# Antibody Fv design against an ImmA/IrrE family metallo-endopeptidase

Target, from an unclassified Agrococcus: MTAPRSEAPELPISSPTLSDLARIASDLDVTLHMAHLEHGVLGFYEPSEARVYFAFGLTYAEQRSVIAHELAHVYRAHECSTPSAERDADTLAAQLLIEPEAYAAAERLSPDAHHIAEALDVTVDLVHHYREHCIQRIGSRTYGRQLRGRFTNQIAGMLP

Starting Fv, heavy (HC) and light (LC) chains, each numbered sequentially: VH: QVQLVESGGGLVQPGRSLRLSCAASGFTFDDLSEHWVRQVPGKGLEWVSGISLIINKIVYADFVKGRFTIARDNAKNSLFLQMNSLRAEDTALYYCAKKLRLLGGRGLRMYVWGQGTTVTVSS VL: AIQMTQSPSSLSASVGDRVTITCRTSQTVFFLFNWYQQKPGKAPKLLIYDVDSLASGVPSRFSGSGYGTDFTLTISSLQPEDFATYFCQQIDGVIWAFGQGTKVEIK

Predicted starting complex, target first:
């Protein structure tokens, strides 16, 4: 007779692929559109159209990072880009795309942010944000397991 | 079993109004979009209108803007299409359709369609 | 308005034939593109969703492919129950658009 579990486990989630992000968008009644955007603009969420735009010519890592960021705006129902809304969207995107164990494994091989970004198929900026805002500090170490937020848990229920 | 059943169709004179209903059963309302689609006999499918409570959006096809109104009654688990100022070209079989997220929803998107209700606009 | 053009508008084929239907869109589709089958007197039935994913209960002889603005439905070996009309669909947020249909008839 095995001991009963004391609490429901977190839903397991793999870091979403680009196809998974498109399916998440659809489950939020939002559509992804690739377009020519203004110089320096990689993507944006347009609530009046129910669209997430992302630029032509992005790398796979940029596409994933940008789309996850914009889907966080959809989830939060952000209507304008404030500094706090952008930080919140970055935190949600980092929590969605960066698995704590995968991050730890990549960091053990090299603490260089470009190495970690390449290993995880995300942007360097997202790695910097993850380090700064998503890692629970344990003693003097700079990383550890962080509990998933409501956004990530809801998305895990949508993915295969 | 998930079902959509349309009602409220019939014969009506041009310029008059009809209200179509779509009753849903076998699932609880889940905020994903619901739609009206029409089909003229012998012709293709024509999207009329959609509503999404997730993103708080209602959209109409250009040919019905200002004349038709889509609405949702959550208590009755029902979708409606108020059709005003009806024209002969609005004659068609009207379907309701809904996107569903199935439990365990792994890449499965289910679009449930009703059997349709016929609207005939004629003098 | 999204314009979707299917080719051909109709075709005649025999049981066992390979059938290919194409659909071209007026705007780029990233992912949300479906195929439906409709038999007389019945509502449309989903065959393929998200470009190439087979809907539940649909035989493996059906397949979808495509990218950008050009999409294809293939029936590898036509069966008697496959004589029907086929529609492509693009989803753009809450907006739906349909192709005009392709009627597949017995030769």
């Amino acid at each position: 007779m095995t001991a009963p579990r004391s609490e429901a486990p977190e839903l397991p989630i793999s870091s979403p692929t680009l196809s998974d992000l498109a399916r998440i968008a659809s489950d939020l009644d939002v559509t992804l559109h690739m377009a020519h955007l203004e110089h320096g603009v990689l993507g944006f969420y347009e609530p009046s159209e129910a669209r997430v735009y992302f630029a032509f010519g992005l790398t796979y890592a940029e596409q994933r990072s940008v789309i996850a960021h914009e889907l966080a705006h959809v989830y939060r129902a952000h209507e304008c880009s404030t500094p706090s809304a952008e930080r919140d969207a970055d935190t949600l995107a980092a929590q969605l795309l960066i698995e704590p164990e995968a991050y730890a494994a990549a960091e053990r091989l090299s603490p260089d942010a470009h190495h970690i970004a390449e290993a995880l198929d995300v942007t360097v900026d997202l790695v910097h944000h993850y380090r700064e805002h998503c890692i629970q500090r344990i003693g003097s170490r700079t990383y550890g397991r962080q509990l998933r937020g409501r956004f990530t848990n809801q998305i895990a229920g949508m993915l295969p | 079993q998930v079902q959509l059943v349309e009602s409220g169709g019939g014969l009506v004179q041009p310029g008059r109004s009809l209200r179509l209903s779509c009753a849903a059963s076998g699932f609880t309302f889940d905020d994903l979009s619901e739609h009206w689609v029409r089909q003229v006999p012998g012709k293709g499918l024509e999207w009329v209108s959609g509503i999404s409570l997730i993103i708080n959006k209602i959209v109409y096809a250009d040919f019905v803007k200002g004349r038709f109104t889509i609405a949702r009654d959550n208590a009755k688990n029902s979708l409606f299409l108020q059709m005003n100022s009806l024209r002969a070209e609005d004659t068609a079989l009207y379907y309701c359709a809904k996107k569903l997220r199935l439990l365990g929803g792994r890449g499965l998107r289910m679009y449930v369609w009703g059997q349709g209700t016929t609207v005939t606009v004629s003098s | 308005a999204i314009q979707m053009t299917q080719s051909p508008s109709s075709l005649s084929a025999s049981v066992g034939d390979r059938v290919t239907i194409t659909c071209r869109t007026s705007q780029t589709v990233f992912f949300l593109f479906n195929w439906y089958q409709q038999k007389p007197g019945k509502a449309p039935k989903l065959l393929i969703y998200d470009v190439d994913s087979l809907a539940s209960g649909v035989p493996s002889r059906f397949s979808g492919s495509g990218y950008g603005t050009d999409f294809t439905l293939t029936i590898s070996s036509l069966q008697p129950e496959d004589f029907a009309t086929y529609f492509c669909q693009q989803i753009d947020g809450v907006i739906w658009a349909f192709g005009q249909g392709t009627k597949v008839e017995i030769k």

All structures and effects described here were computed, and none was confirmed by experiment.

## HC Pro105 and LC Tyr92

With proline in place of HC Gly105 and tyrosine in place of LC Asp92, predicted binding fell sharply. No reliable pose remained. HC Gly105 had no stable contact, but LC Asp92 had hydrogen-bonded to target His33 and formed a salt bridge with Arg51, which neutral tyrosine cannot do.

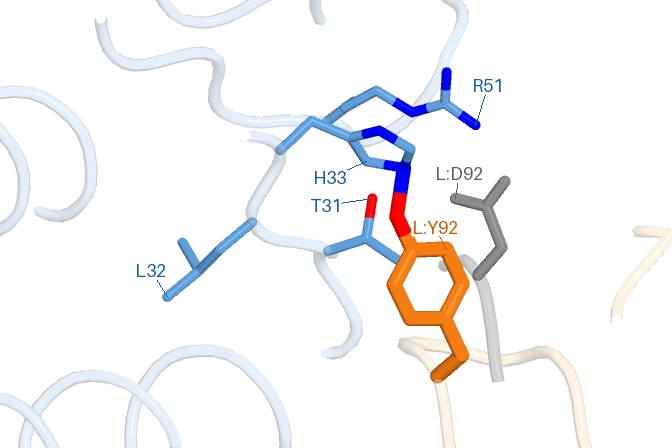
Tyrosine in place of LC Asp92 near target His33 and Arg51, with the old side chain gray, the new orange and the target blue. Each close-up shows one of several predicted models, with close polar atoms joined by dashes; the discussion ignores those that don't recur across predictions.

## HC His52 and LC Tyr50

Per the model, histidine in place of HC Ser52 and tyrosine in place of LC Asp50 severely impaired recognition. HC Ser52 had hydrogen-bonded to target Asp29, while LC Asp50 grazed target Arg23. Either ring may have been too bulky.

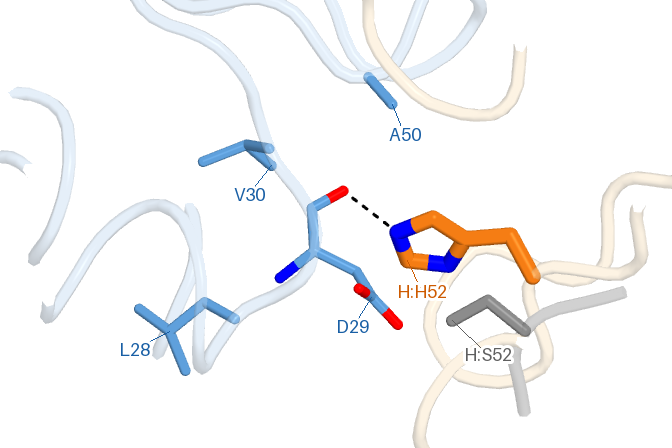
Histidine in place of HC Ser52 near target Asp29.

## HC Val101 and LC Ala91

Once valine stood in place of HC Arg101 and alanine in place of LC Ile91, the modelled interaction was badly undermined. The arginine had rested against target Met158, and the isoleucine skimmed target Thr31. Both side chains shrank, but without a dependable pose the cause stayed unclear.

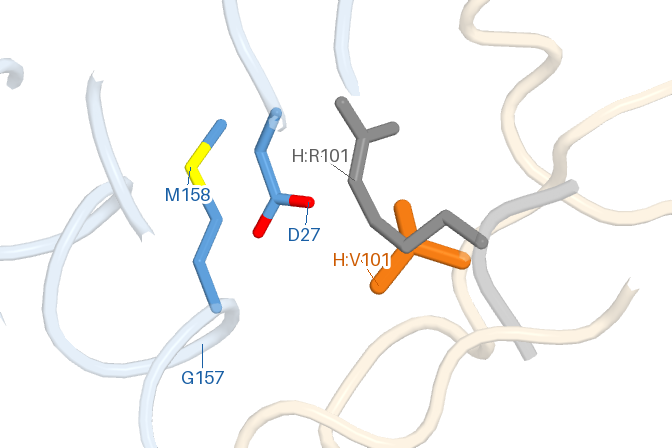
Valine in place of HC Arg101 near target Asp27 and Met158.

## HC Asn107 and LC Val31

With asparagine in place of HC Gly107 and valine in place of LC Phe31, expected binding dropped steeply. The glycine had no lasting contact, whereas the phenylalanine covered target Ala22 and Arg23. Valine may have been too small to cover that helix.

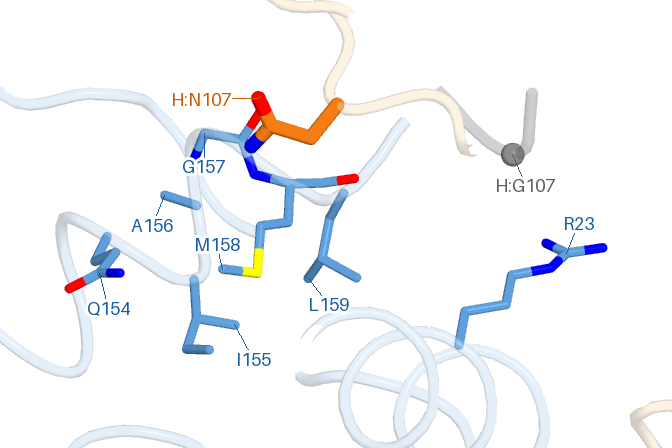
Asparagine in place of HC Gly107, overlaid on the reference pose near target Arg23 and Met158.

## HC Met109 and LC Pro93

Methionine in place of HC Arg109 and proline in place of LC Gly93 greatly weakened predicted recognition. The arginine had hydrogen-bonded to target Arg23 and Ser26 and paired with Asp27, and the glycine backbone had bonded to target Thr31. Methionine lacks the charge, and proline the backbone NH, so either could have mattered.

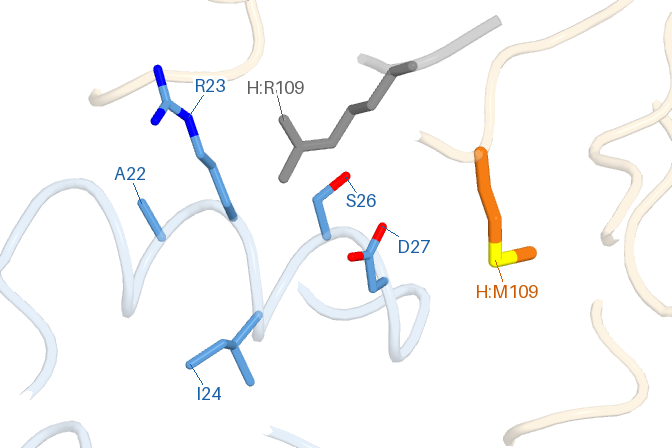
Methionine in place of HC Arg109, overlaid on the reference pose near target Arg23, Ser26 and Asp27.

## LC Asn53 and LC Pro91

Once asparagine stood in place of LC Ser53 and proline in place of LC Ile91, the modelled interaction was greatly strengthened. This design became the reference.

Before and after, these positions only brushed target Arg23 and Thr31, respectively, so direct contacts did not explain the gain. Elsewhere, LC Gln27 gained a hydrogen bond to target Arg51, and LC Phe31 shifted from target Arg23 to Leu18. HC Ile55 left target Ala50, and LC Phe30 left target Ala22. Proline may have stiffened CDR-L3 favorably, though neither mutation was tested alone.

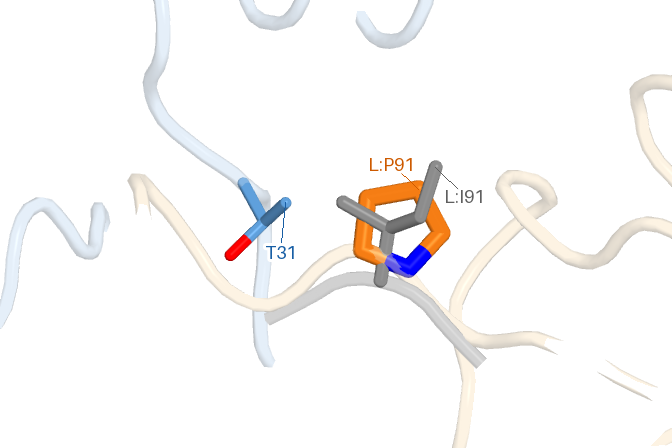
Proline in place of LC Ile91 near target Thr31.

## LC Tyr30 and LC Leu91

With tyrosine in place of LC Phe30 and leucine in place of LC Pro91, predicted binding plunged. The phenylalanine had nestled among target Leu18, Leu32, Met34 and Phe54, a nonpolar patch that may not accept a hydroxyl. Leucine also removed any rigidity the proline supplied.

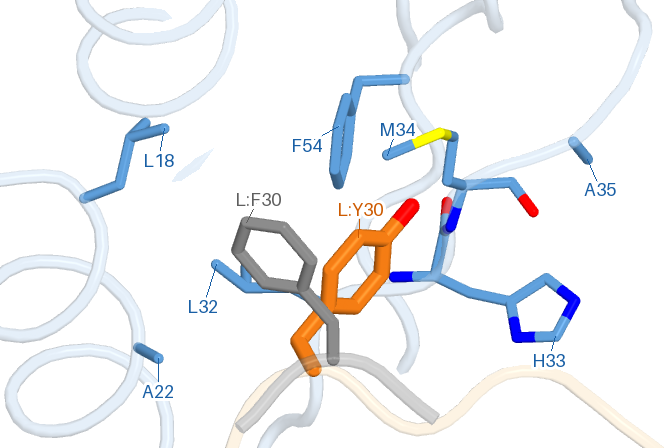
Tyrosine in place of LC Phe30, overlaid on the reference pose near target Leu18, Leu32, Met34 and Phe54.

## HC Asp33 and LC Val28

Per the model, aspartate in place of HC Ser33 and valine in place of LC Thr28 heavily impaired recognition. The serine had hydrogen-bonded to target Asp29 through backbone and side chain, so a second carboxylate there probably caused repulsion. The threonine had only skirted target His33 and Met34.

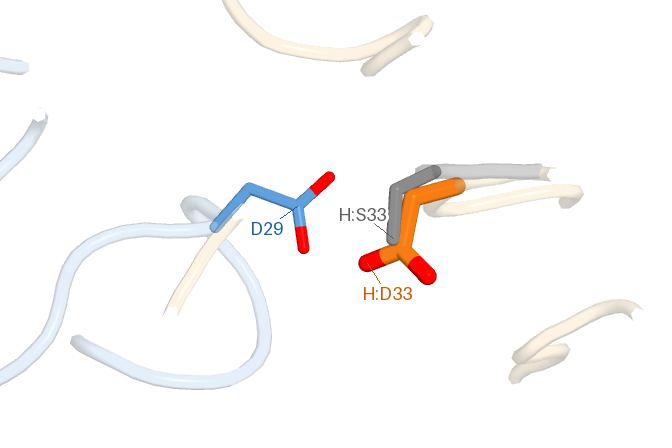
Aspartate in place of HC Ser33 near target Asp29.

## HC Lys32 and LC Tyr93

Once lysine stood in place of HC Leu32 and tyrosine in place of LC Gly93, the predicted interaction largely collapsed. The leucine had leaned on target Asp27. Lysine could in principle complement that acid, but tyrosine may have crowded the backbone bond to target Thr31.

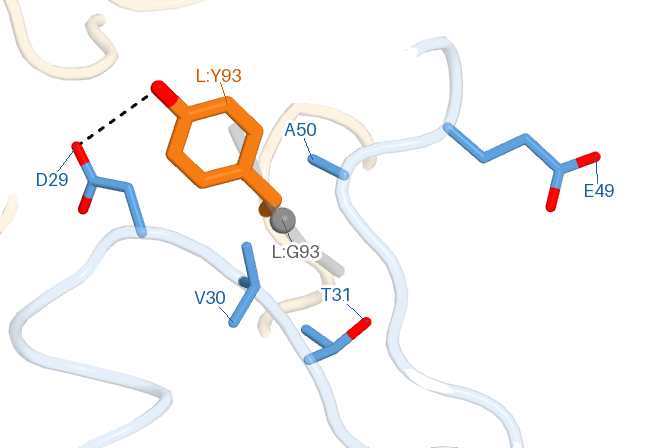
Tyrosine in place of LC Gly93 near target Thr31 and Ala50.

## HC Val57 and LC Leu93

With valine in place of HC Lys57 and leucine in place of LC Gly93, computed binding went far down. The lysine had lain against target Ser48 and hydrogen-bonded to its backbone, which valine's side chain cannot do. Leucine again added bulk beside target Thr31.

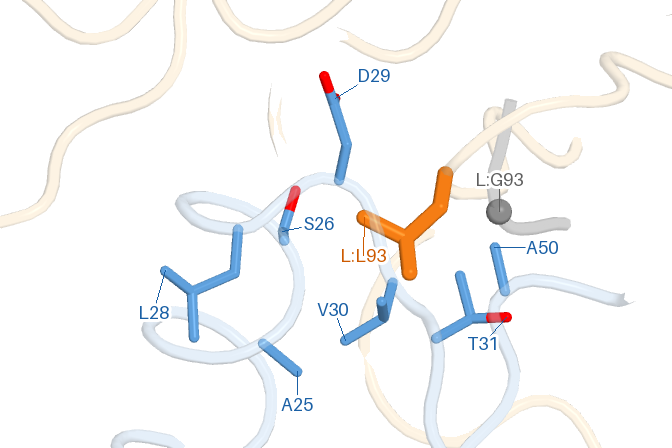
Leucine in place of LC Gly93, overlaid on the reference pose near target Asp29 and Thr31.

## HC Arg111 and LC Arg93

Arginine in place of both HC Tyr111 and LC Gly93 sharply reduced modelled recognition. No credible pose emerged. The tyrosine had scarcely reached target Ser26, making the lost glycine the likelier cause.

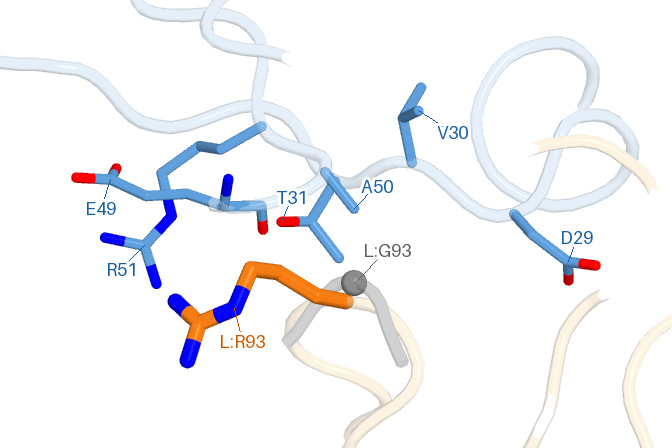
Arginine in place of LC Gly93 near target Thr31, Glu49 and Arg51.

## HC Lys109 and LC Ser32

Once lysine stood in place of HC Arg109 and serine in place of LC Leu32, the predicted interaction was strengthened. Both mutations were carried into the new reference.

Lysine kept the salt bridge to target Asp27 but gave up arginine's contacts with target Ser26 and Arg23, including the close approach of two positive charges. Serine only grazed target Thr31, whereas leucine had pressed against it and Ser26. HC Lys99 now met target Ser26, and LC Thr28 gained packing and a backbone hydrogen bond with target Met34. Less repulsion and a closer fit may both have helped.

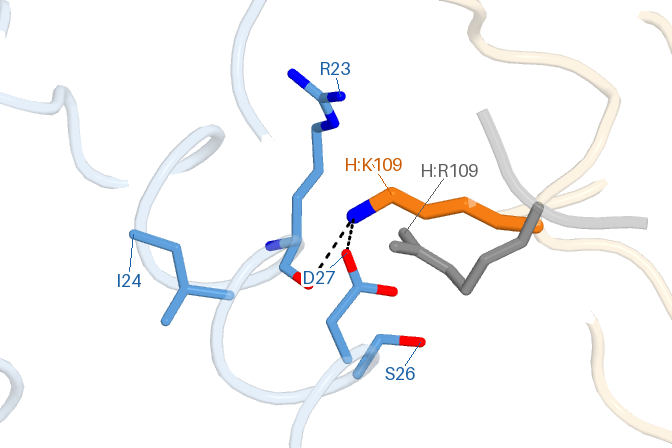
Lysine in place of HC Arg109 near target Arg23 and Asp27.

## HC Ile102 and HC Ser106

With isoleucine in place of HC Leu102 and serine in place of HC Arg106, expected binding stayed about flat. Neither was kept. HC position 102 still had no stable contact, and 106 traded a glancing touch on target Arg23 for one on Pro160. LC Gln27 lost its bond to target Arg51 at no evident cost.

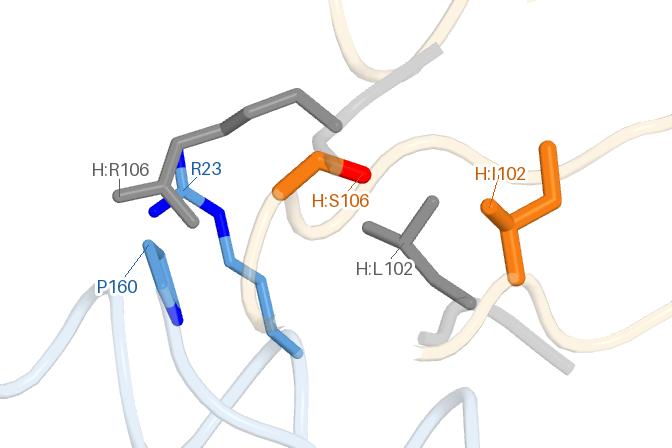
Isoleucine in place of HC Leu102 and serine in place of HC Arg106, with target Arg23 and Pro160.

## LC Thr29 and LC Trp93

Per the model, threonine in place of LC Val29 and tryptophan in place of LC Gly93 severely impaired recognition. The valine had sat against target Thr31 and His33. Threonine has a similar shape but is more polar, while tryptophan probably did not fit beside target Thr31.

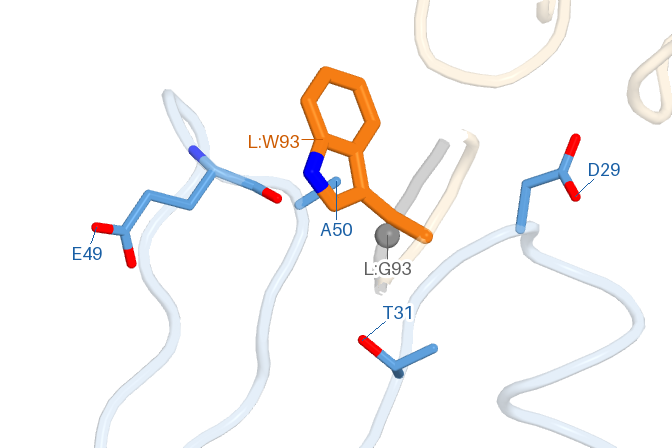
Tryptophan in place of LC Gly93 near target Thr31 and Glu49.

## HC Ile32 and LC Ile28

Once isoleucine stood in place of both HC Leu32 and LC Thr28, the modelled interaction was roughly preserved. The reference did not change. LC Ile28 kept the contacts with target Met34 and added Phe56, while HC Ile32 packed against target Asp29 instead of Asp27. HC Ile55 moved off target Asp29 and reached Ala50, and HC Ser33 lost its bonds to target Asp29, perhaps offsetting the added packing.

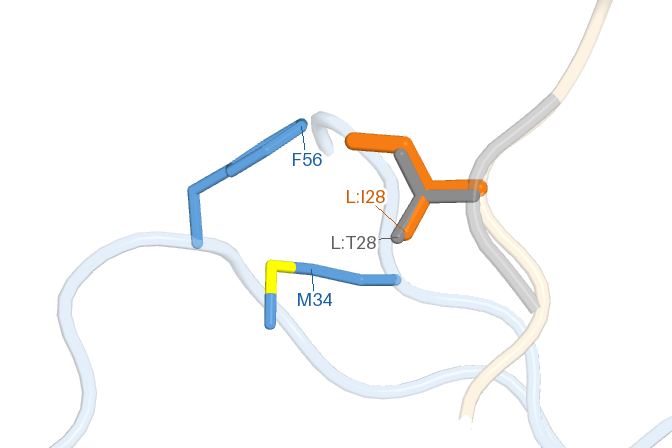
Isoleucine in place of LC Thr28 near target Met34 and Phe56.

## HC Asp55 and LC Thr93

With aspartate in place of HC Ile55 and threonine in place of LC Gly93, predicted binding fell steeply. The Fv adopted a different pose. The isoleucine had covered target Asp29 and Val30, but aspartate, possibly repelled, made no stable contact. LC Thr93 lost the bond to target Thr31 and merely brushed Ser26 and Asp29.

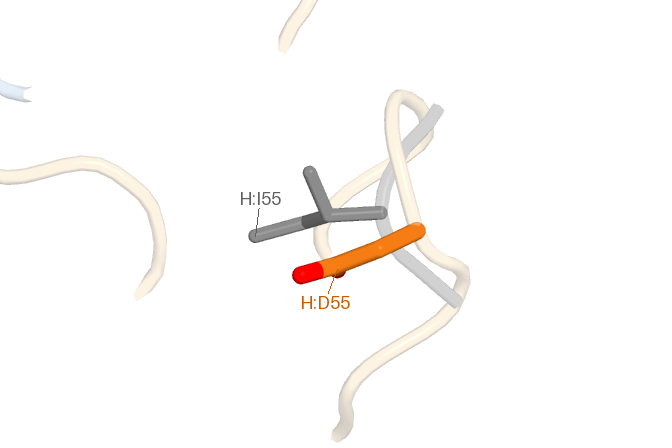
Aspartate in place of HC Ile55, with the reference superimposed on the variant's pose.

## HC His32 and LC Asn31

Histidine in place of HC Leu32 and asparagine in place of LC Phe31 greatly impaired computed recognition. The leucine had rested on target Asp27, and the phenylalanine on target Leu18, Ser19 and Ala22. Both replacements were more polar and probably gave up useful packing.

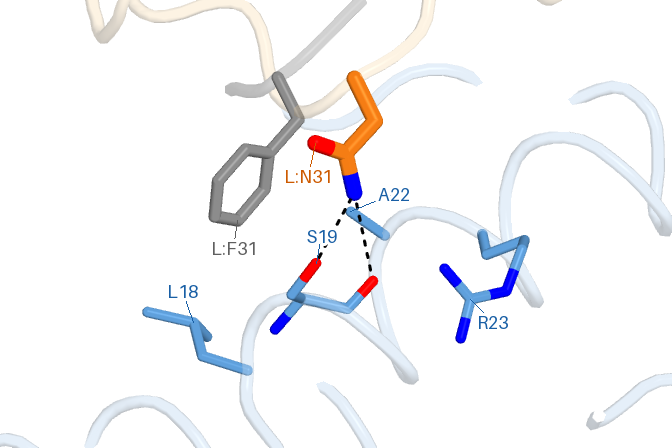
Asparagine in place of LC Phe31 near target Leu18, Ser19 and Ala22.

## Final design and target preferences

The best design carried HC Lys109 with LC Ser32, Asn53 and Pro91. It was predicted to bind far better than the start, with a confidently modelled interface.

Final sequence: VH: QVQLVESGGGLVQPGRSLRLSCAASGFTFDDLSEHWVRQVPGKGLEWVSGISLIINKIVYADFVKGRFTIARDNAKNSLFLQMNSLRAEDTALYYCAKKLRLLGGRGLKMYVWGQGTTVTVSS VL: AIQMTQSPSSLSASVGDRVTITCRTSQTVFFSFNWYQQKPGKAPKLLIYDVDNLASGVPSRFSGSGYGTDFTLTISSLQPEDFATYFCQQPDGVIWAFGQGTKVEIK

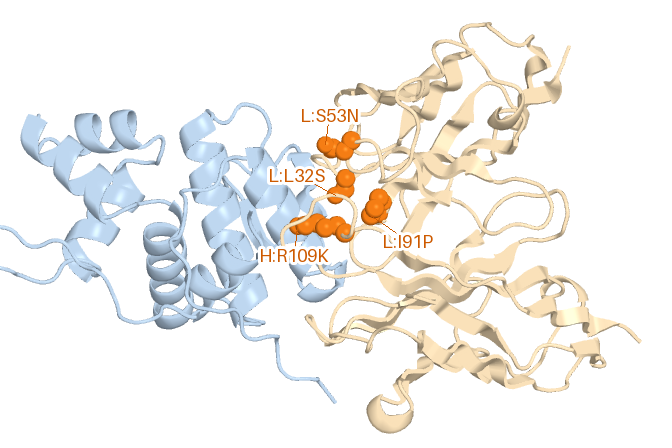
The final complex, with the target pale blue, the Fv pale orange and mutated side chains as orange spheres.

Because mutations came in pairs, single-position preferences remain inferences. The predictions favored phenylalanine at LC 30 and 31, covering target Leu18, Ala22, Leu32, Met34 and Phe54. LC Thr28 and Phe30 made backbone bonds to the target strand, LC Val29 packed against it, and LC Asp92 paired with target Arg51. Every design replacing LC Gly93 fared far worse, suggesting that its bond to target Thr31 leaves no room for a side chain. LC Pro91 and a small residue at LC 32 accompanied the gains.

Around target Asp27 and Asp29, the predictions favored lysines at HC 99 and 109, small hydrogen-bonding serines at HC 33 and 52, and aliphatic residues at HC 32, 54 and 55. They argued against acids near target Asp29, polar replacements for the LC phenylalanines and any bulk at LC 93.